Redesigning an antibody against a cyanobacterial C1q domain-containing protein

The target, a C1q domain-containing protein from Cyanophyceae (possibly a single domain of it): MALYSDLTIPANIDPTPSNNGAITNVTVGTSSQSLIAANPNRQGFSIFNNSNRIVYLGINSSVSATSNYFARIPANGLYEWTLSSIYRGAIFAIANGTNAICQVLETTP

The starting antibody Fv, with each chain numbered sequentially: VH: EVQLVESGGGLVQPGGSLRLSCAASEFTVSSYDMSWVRQAPGKGLEWVSVIYEKGFIYYADSVKGRFTISRDSSKNTLYLQMNSLRAEDTAVYYCARMNSNDEDHYWGQGTLVTVSS VL: DIQMTQPPSPLFASVGDRVTITCRASQSIYNELAWYQQKPGKAPKLLIYKASNLKSGVPSRFSGSGSETEFTLTISSLQPDDFATYYCQQYWDEPFTFGQGTKVEIK

Here is the predicted structure of the unmutated complex.
Amino acid sequence: MALYSDLTIPANIDPTPSNNGAITNVTVGTSSQSLIAANPNRQGFSIFNNSNRIVYLGINSSVSATSNYFARIPANGLYEWTLSSIYRGAIFAIANGTNAICQVLETTP
Amino acid sequence: EVQLVESGGGLVQPGGSLRLSCAASEFTVSSYDMSWVRQAPGKGLEWVSVIYEKGFIYYADSVKGRFTISRDSSKNTLYLQMNSLRAEDTAVYYCARMNSNDEDHYWGQGTLVTVSS
Amino acid sequence: DIQMTQPPSPLFASVGDRVTITCRASQSIYNELAWYQQKPGKAPKLLIYKASNLKSGVPSRFSGSGSETEFTLTISSLQPDDFATYYCQQYWDEPFTFGQGTKVEIK
Repeated sequence: MALYSDLTIPANIDPTPSNNGAITNVTVGTSSQSLIAANPNRQGFSIFNNSNRIVYLGINSSVSATSNYFARIPANGLYEWTLSSIYRGAIFAIANGTNAICQVLETTP
Repeated sequence: EVQLVESGGGLVQPGGSLRLSCAASEFTVSSYDMSWVRQAPGKGLEWVSVIYEKGFIYYADSVKGRFTISRDSSKNTLYLQMNSLRAEDTAVYYCARMNSNDEDHYWGQGTLVTVSS
Repeated sequence: DIQMTQPPSPLFASVGDRVTITCRASQSIYNELAWYQQKPGKAPKLLIYKASNLKSGVPSRFSGSGSETEFTLTISSLQPDDFATYYCQQYWDEPFTFGQGTKVEIK
């Protein structure tokens, strides 16, 4: 007798919806600063650089224009996280001049 | 008390060079945004250059390519190297510590640069 | 470059007058504007930062207002010590340009 019991754990093939979003404006200057706080519930984020500056993104306060950045956002540029796993830690930023207004979207369930 | 003292001004011929120094006390120059501002005799203020705390540097178009801002942490001094000087560079040169977000703006007394044959 | 425009000099006034000096930016600088006072032979002195914040130690007769492109320095009751030249400066974007200056002279 071939007994097959289905012990598979049901996979959630419907992604959790992003039912909530927050939009914040953060002014980035020439010293590194937190842009987005760590959030274990984050499902997505984007950053629009509403300035004529270059904005450098990092994962801690060591971000600089020469190192420890994972992205450069040009003037009027948009950054969207595109990797399959969303990064939920803090995001830090520094700009190459004062008054880099960054418009940040963060989504949650 | 915070003080900024400029030196190195003087008379120079067109095409000549000078280096201005700005000695700081009661703070470390490399920990703050530092600027040069000039004022031609009888004229208004003109921003010349900034070096940000993190090392970003900008110049006014009128001096770009001829002037170089720098700093030396061991001497706690801001510098302005001025090359290819022209008559229109004649001015009192001020060094300043400025921060757009607070009231802690400090200016030196200025040093006169005269560019004349 | 952001152009900063102040009214023509000189501005004639008497002790006790309310004096208003305007400054116009060629594009929005939000509130990134400073006002300076300068007397002959002296370095400029900061009066107002962030358009409306009075520097500590500056007399309360000085005030600043405005945002975006239109800014005003007001001296509510002019004193003898207030005869000087006044500059606005934007620090929104490099070059951090100044207005031409407005000299307040005795009437």

All structures and binding effects here are computed rather than measured, so they may be mistaken.

What does heavy-chain Y52T do? Tyr52 lies in CDR-H2, and its contacts are unknown because the starting antibody cannot be placed reliably on the target.

Prediction: The mutant underperforms in silico. Its placement is also uncertain, so no contacts explain the difference. The starting design remains the running best.

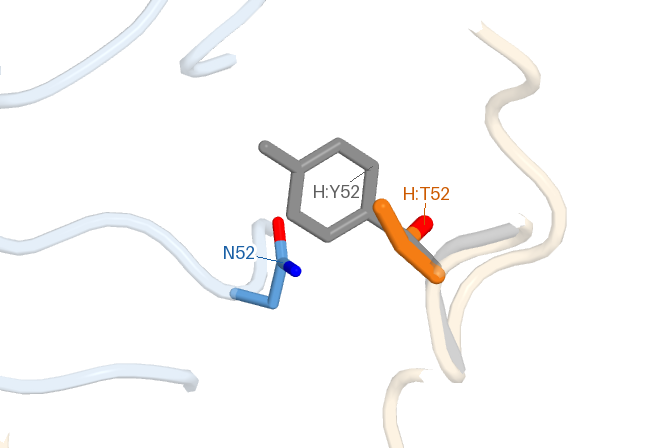
Heavy-chain Y52T near target Asn52, with the old binder overlaid on the new pose; in close-ups the old side chain is gray, the new one orange and the target's residues blue. Dashes in these pictures mark polar contacts in a single prediction; the text goes by what most predictions agree on, which may be fewer bonds.

How does heavy-chain Y58H fare? Tyr58 sits further along CDR-H2, likewise with no known partner.

Prediction: This replacement is predicted to improve binding. A credible pose emerges, in which His58 hydrogen-bonds to the backbone of the target's Asn96. Histidine is shorter than tyrosine and its ring nitrogens can donate or accept hydrogen bonds, which may suit this target loop. Y58H is carried forward.

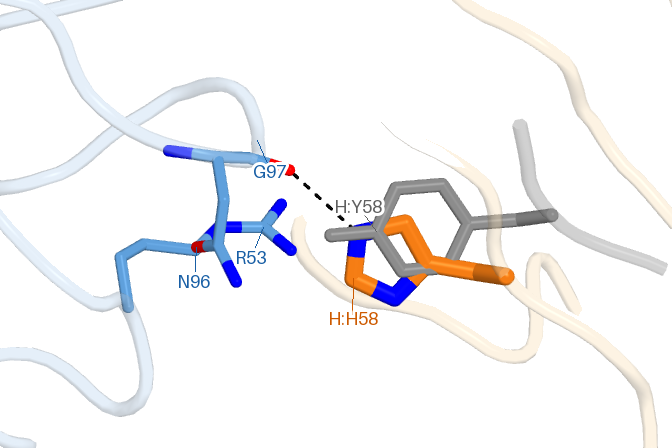
Heavy-chain Y58H with target Arg53, Asn96 and Gly97.

What happens when heavy-chain E53D/F56D is combined with light-chain D93T? Heavy-chain Glu53 grazes the target's Ser31, while Phe56 rests against target Thr30, Ala65, Ile94, Ala95 and Asn96. Light-chain Asp93, in CDR-L3, makes a hydrogen bond to target Asn52 and a salt bridge to Arg53.

Prediction: The modelled interaction gets much weaker, and the pose becomes unreliable. A carboxylate on the largely nonpolar patch beneath Phe56 is a plausible cause, but the replacements cannot be judged separately. None is kept.

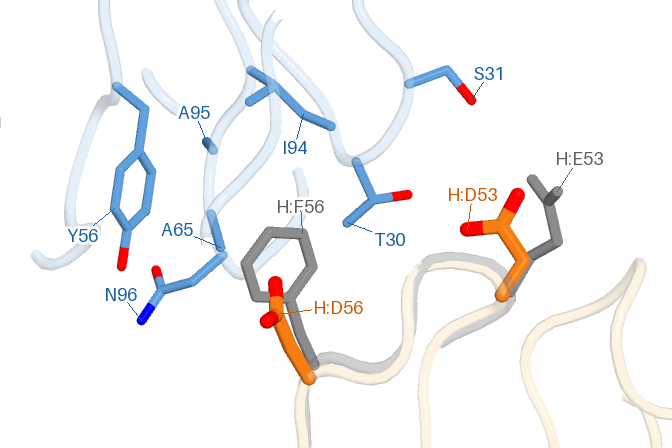
Heavy-chain E53D/F56D overlaid on the earlier pose, with target Thr30, Ser31, Ala65 and Ile94 to Asn96.

What about light-chain D93N alone? It keeps the shape of Asp93, the partner of target Asn52 and Arg53, but removes the charge.

Prediction: D93N is predicted to stabilize the complex and joins the running best. Asn93 gives up the salt bridge and the bond to Asn52, instead lying against Arg53 and hydrogen-bonding to the backbone of target Thr98. Light-chain Trp92, Glu94 and Phe96 also gain contacts with Thr98, though heavy-chain Tyr52 leaves target Gly97. Unlike a carboxylate, an amide can donate a hydrogen bond, and this may help seat CDR-L3 against the Thr98 loop.

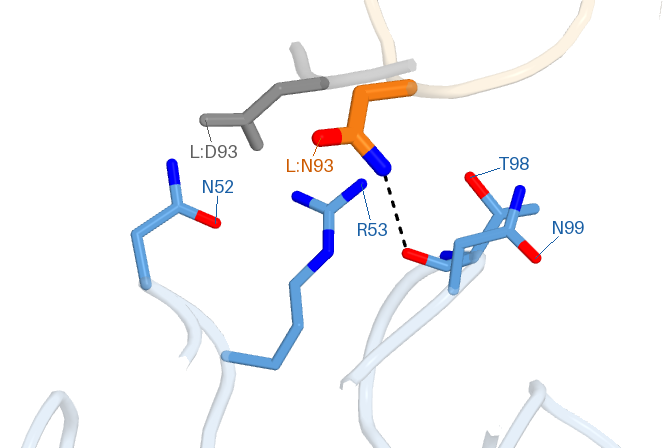
Light-chain D93N with target Asn52, Arg53, Thr98 and Asn99.

What is the effect of light-chain W92S? Trp92 hydrogen-bonds through its backbone to target Thr98 and Asn99, and makes close contact with Asn99 and Ile101.

Prediction: Serine is predicted to impair binding severely, leaving no dependable pose. It has the same backbone groups, so the loss probably comes from the missing indole, which covers target surface and may hold that backbone in place. Trp92 stays.

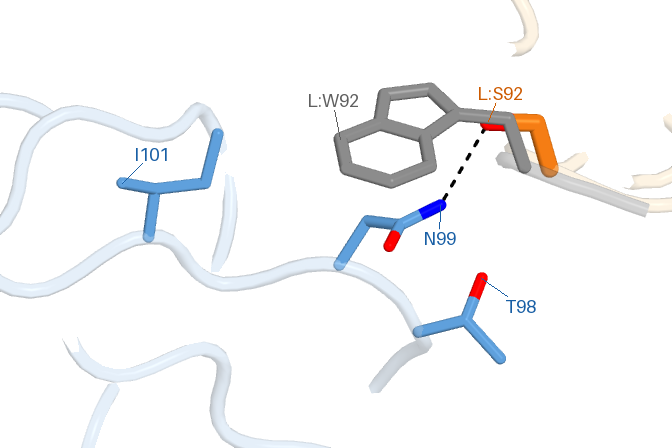
Light-chain W92S with target Thr98, Asn99 and Ile101.

How does heavy-chain K54A do together with light-chain S52T/Y91F? Heavy-chain Lys54 leans on target Ile94. Light-chain Ser52, in CDR-L2, has no lasting contact with the target, and Tyr91 only brushes target Thr98 and Asn99.

Prediction: The mutant outperforms the running best in silico, and all three replacements are adopted. Ala54 lightly touches target Thr30 and Ile94, Thr52 still has no stable partner, and Phe91 makes the same faint contacts as the tyrosine. These contacts do not explain the gain, and no single replacement can be credited.

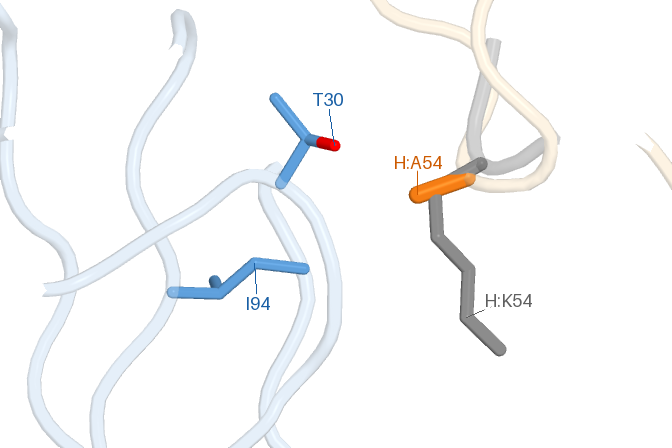
Heavy-chain K54A with target Thr30 and Ile94.

What comes of pairing heavy-chain Y52A with light-chain N93K? Tyr52 now sits against target Thr30 and Thr98, while Asn93 touches target Arg53 and bonds to the Thr98 backbone.

Prediction: The pair is predicted to destabilize the complex greatly, and no convincing pose remains. Alanine removes a ring from the interface, and lysine brings a positive charge near Arg53. Either or both could be responsible, and neither is kept.

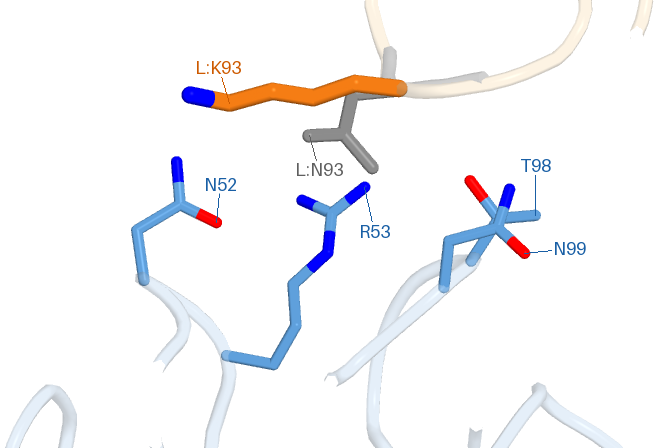
Light-chain N93K overlaid on the earlier pose, with target Asn52, Arg53, Thr98 and Asn99.

What does light-chain N93D do in this background? It restores the original aspartate in place of the amide that contacts target Arg53 and the Thr98 backbone.

Prediction: The modelled interaction gets weaker, so Asn93 is retained. The salt bridge to Arg53 returns, and light-chain Phe91 gains a backbone hydrogen bond to target Asn99. However, position 93 and light-chain Glu94 both lose their bonds to the Thr98 backbone, and light-chain Phe96 loses touch with Thr98. The hold on Thr98 seems to be worth more than this ion pair.

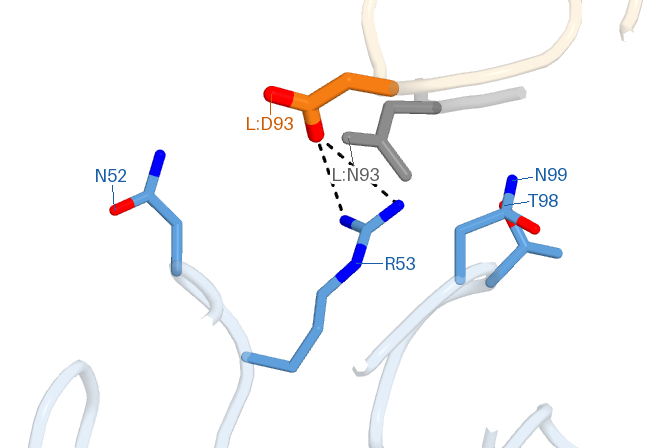
Light-chain N93D with target Asn52, Arg53, Thr98 and Asn99.

How does heavy-chain Y52D fare? It puts a short acid in place of the ring that meets target Thr30 and Thr98.

Prediction: Y52D is predicted to weaken binding sharply and is dropped. The antibody no longer settles into a clear pose. Aspartate probably cannot cover the surface that the ring does, and neither threonine offers a charge to balance it.

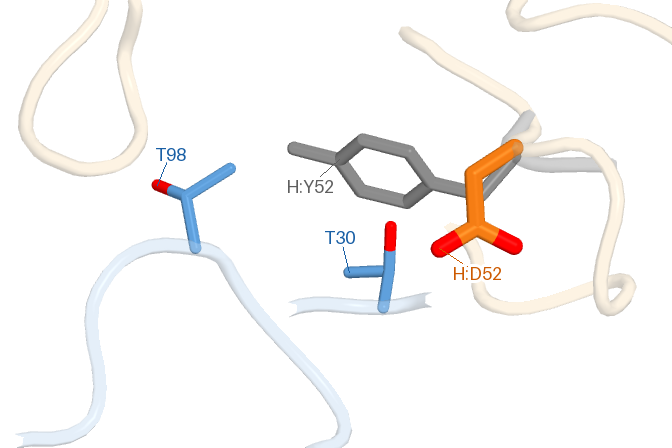
Heavy-chain Y52D overlaid on the earlier pose, with target Thr30 and Thr98.

What about heavy-chain F56L, from one hydrophobic residue to another? At this stage Phe56 contacts the target's Thr30, Tyr56, Ala65, Ile94, Ala95 and Asn96.

Prediction: The mutant underperforms by a wide margin in silico. Leu56 reaches only Thr30 and Asn96. New hydrogen bonds, from heavy-chain Glu53 to target Ser31 and from the light-chain Phe91 backbone to target Asn99, do not compensate. The patch appears to need the breadth of an aromatic ring as well as hydrophobicity, so Phe56 stays.

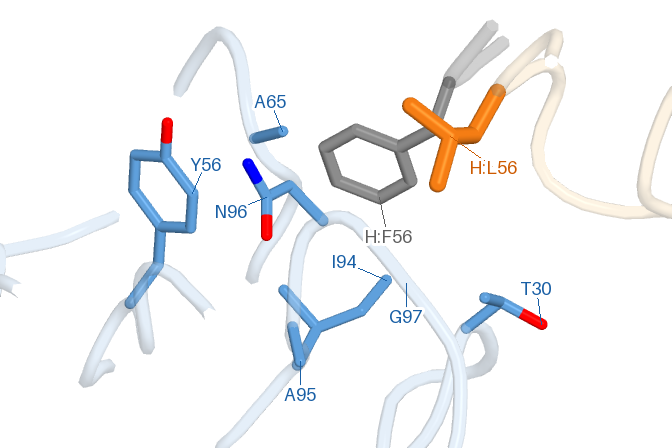
Heavy-chain F56L with target Thr30, Tyr56, Ala65 and Ile94 to Gly97.

And what does heavy-chain F56R do? Arginine brings a long side chain with a flat, charged tip to the patch around target Ala65, Ile94 and Ala95 that Phe56 covers.

Prediction: Binding is predicted to be greatly impaired, with no trustworthy pose. Stripping water from a charge is costly, and this patch has no acidic residue to repay that cost, which may explain the result. The running best is unchanged.

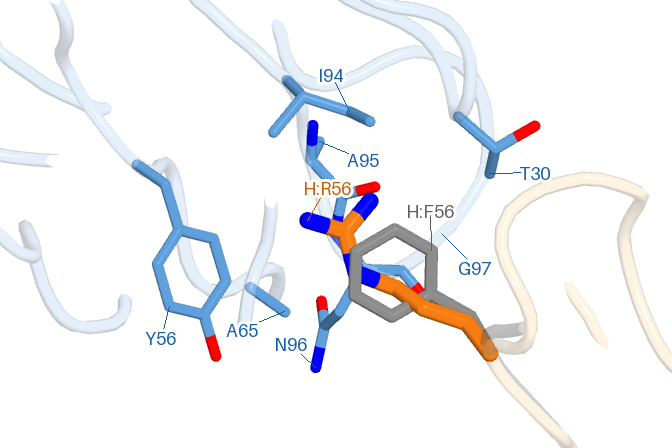
Heavy-chain F56R overlaid on the earlier pose, with target Thr30, Tyr56, Ala65 and Ile94 to Gly97.

What happens with heavy-chain Y52H plus light-chain Y30R? Tyr52 rests on target Thr30 and Thr98, whereas Tyr30, in CDR-L1, just skims target Ile101.

Prediction: Together they are predicted to strengthen binding, and both are carried forward. His52 stays against Thr30 and adds a hydrogen bond to it, while Arg30 hydrogen-bonds to target Thr27. Light-chain Glu32 gains a hydrogen bond to target Asn99, and light-chain Glu94 gains packing and a further hydrogen bond with Thr98. Histidine keeps a ring where the earlier threonine, alanine and aspartate did not, and arginine has a long polar reach. Both could help, but their shares are unknown.

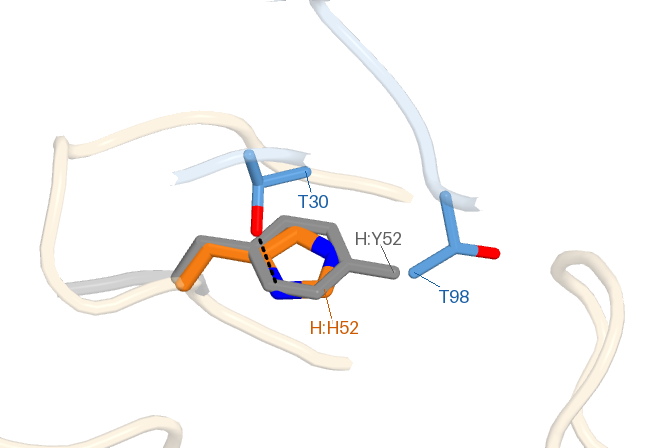
Heavy-chain Y52H with target Thr30 and Thr98.

How does light-chain N93D behave alongside these replacements? Asn93 still lies against target Arg53 and bonds to the Thr98 backbone.

Prediction: This time the modelled interaction gets far weaker, and Asn93 stays. Asp93 again forms a salt bridge with Arg53 but lacks the bond to Thr98, and light-chain Glu32 loses its bond to target Asn99. Neighbouring Glu94 already pairs with Arg53, so a second acid may add little while disturbing the hydrogen bonds nearby.

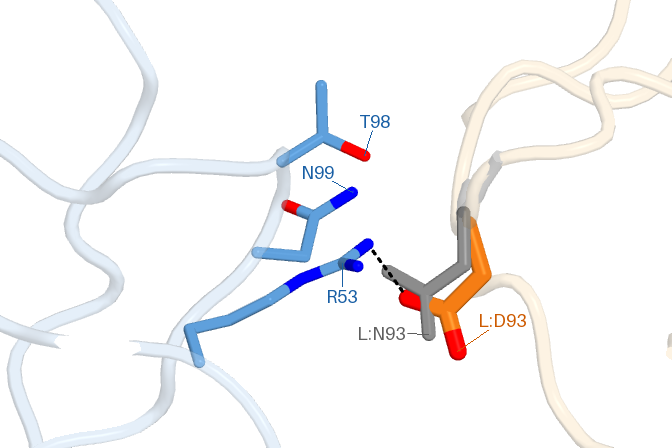
Light-chain N93D with target Arg53, Thr98 and Asn99.

What is the effect of light-chain N93L? Leucine is close in size to the asparagine that contacts target Arg53 and Thr98, but is nonpolar.

Prediction: Leucine is predicted to destabilize the complex and is not adopted. It makes only glancing contact with Arg53 and Thr98, and its side chain cannot hydrogen-bond. Read with the aspartate results, this suggests that the position needs both neutrality and a hydrogen-bond donor.

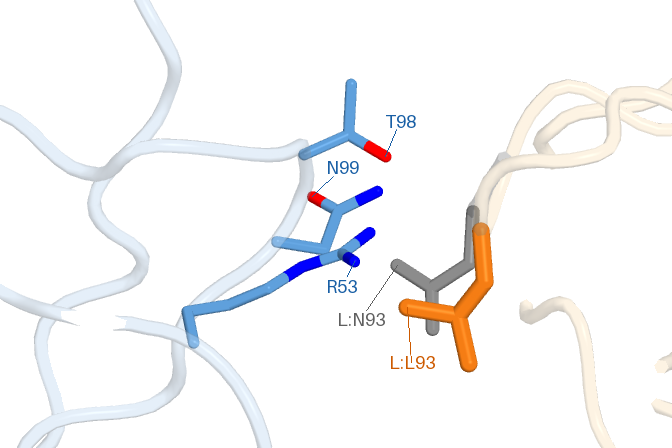
Light-chain N93L with target Arg53, Thr98 and Asn99.

What comes of heavy-chain F56L with light-chain E94Q? Phe56 covers target Thr30, Ala65 and Ile94 to Asn96. Glu94 forms a salt bridge with target Arg53, nestles against Gly97 and Thr98, and hydrogen-bonds to Thr98, including its backbone.

Prediction: The combination is predicted to weaken binding greatly, and the pose becomes uncertain. Glutamine cannot form the salt bridge, but F56L was already very costly alone, so the effect of E94Q is unclear. Neither is kept.

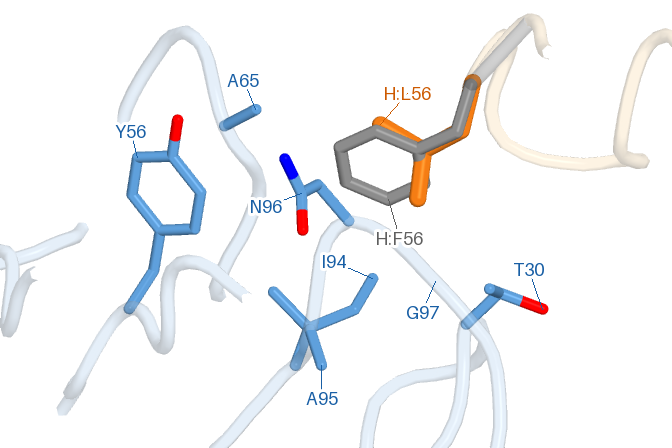
Heavy-chain F56L overlaid on the earlier pose, with target Thr30, Tyr56, Ala65 and Ile94 to Gly97.

What does light-chain E94S do by itself? It puts a small hydroxyl side chain where Glu94 links target Arg53 to Gly97 and Thr98.

Prediction: This mutant badly underperforms in silico and has no reliable pose, so Glu94 is retained. Serine is probably too short to span those partners and has no charge to offer Arg53, though the result cannot separate length from charge.

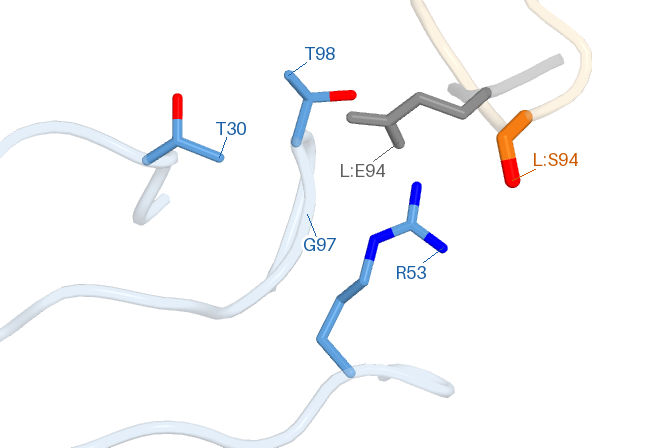
Light-chain E94S with target Thr30, Arg53, Gly97 and Thr98.

The best design overall carries heavy-chain Y52H/K54A/Y58H and light-chain Y30R/S52T/Y91F/D93N. It is predicted to bind far better than the starting antibody, with a confidently modelled interface.

Its sequence is: VH: EVQLVESGGGLVQPGGSLRLSCAASEFTVSSYDMSWVRQAPGKGLEWVSVIHEAGFIHYADSVKGRFTISRDSSKNTLYLQMNSLRAEDTAVYYCARMNSNDEDHYWGQGTLVTVSS VL: DIQMTQPPSPLFASVGDRVTITCRASQSIRNELAWYQQKPGKAPKLLIYKATNLKSGVPSRFSGSGSETEFTLTISSLQPDDFATYYCQQFWNEPFTFGQGTKVEIK

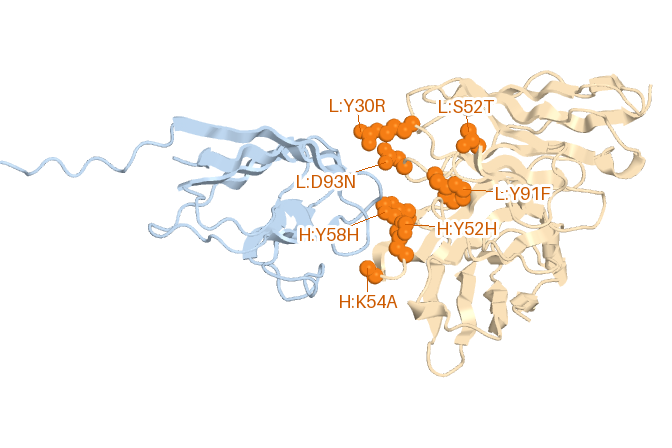
The final complex, with the target pale blue, the binder pale orange and the side chains that differ from the start as orange spheres.

Against this target, the predictions favor a binder that holds the loop from Asn96 to Asn99 with hydrogen bonds and sets aromatic rings on either side of it. On the heavy chain, that means phenylalanine at 56 over target Ala65, Ile94 and Ala95, histidine at 58 for the Asn96 backbone, and a ring at 52 against Thr30. On the light chain, it means a bulky tryptophan at 92 against target Asn99, a neutral amide at 93 for the Thr98 backbone, and glutamate at 94 to reach both Arg53 and Thr98. Light-chain Phe96, Glu32 and Arg30 add contacts with target Thr98, Asn99 and Thr27 respectively, though none was tested alone.

The predictions argue against leucine or a charge at heavy-chain 56, short side chains at heavy-chain 52 or light-chain 92 and 94, and an acidic or nonpolar residue at light-chain 93. They favor a salt bridge to target Arg53 from light-chain 94, where it comes with a hold on Thr98, over one from 93, where it comes at that hold's expense.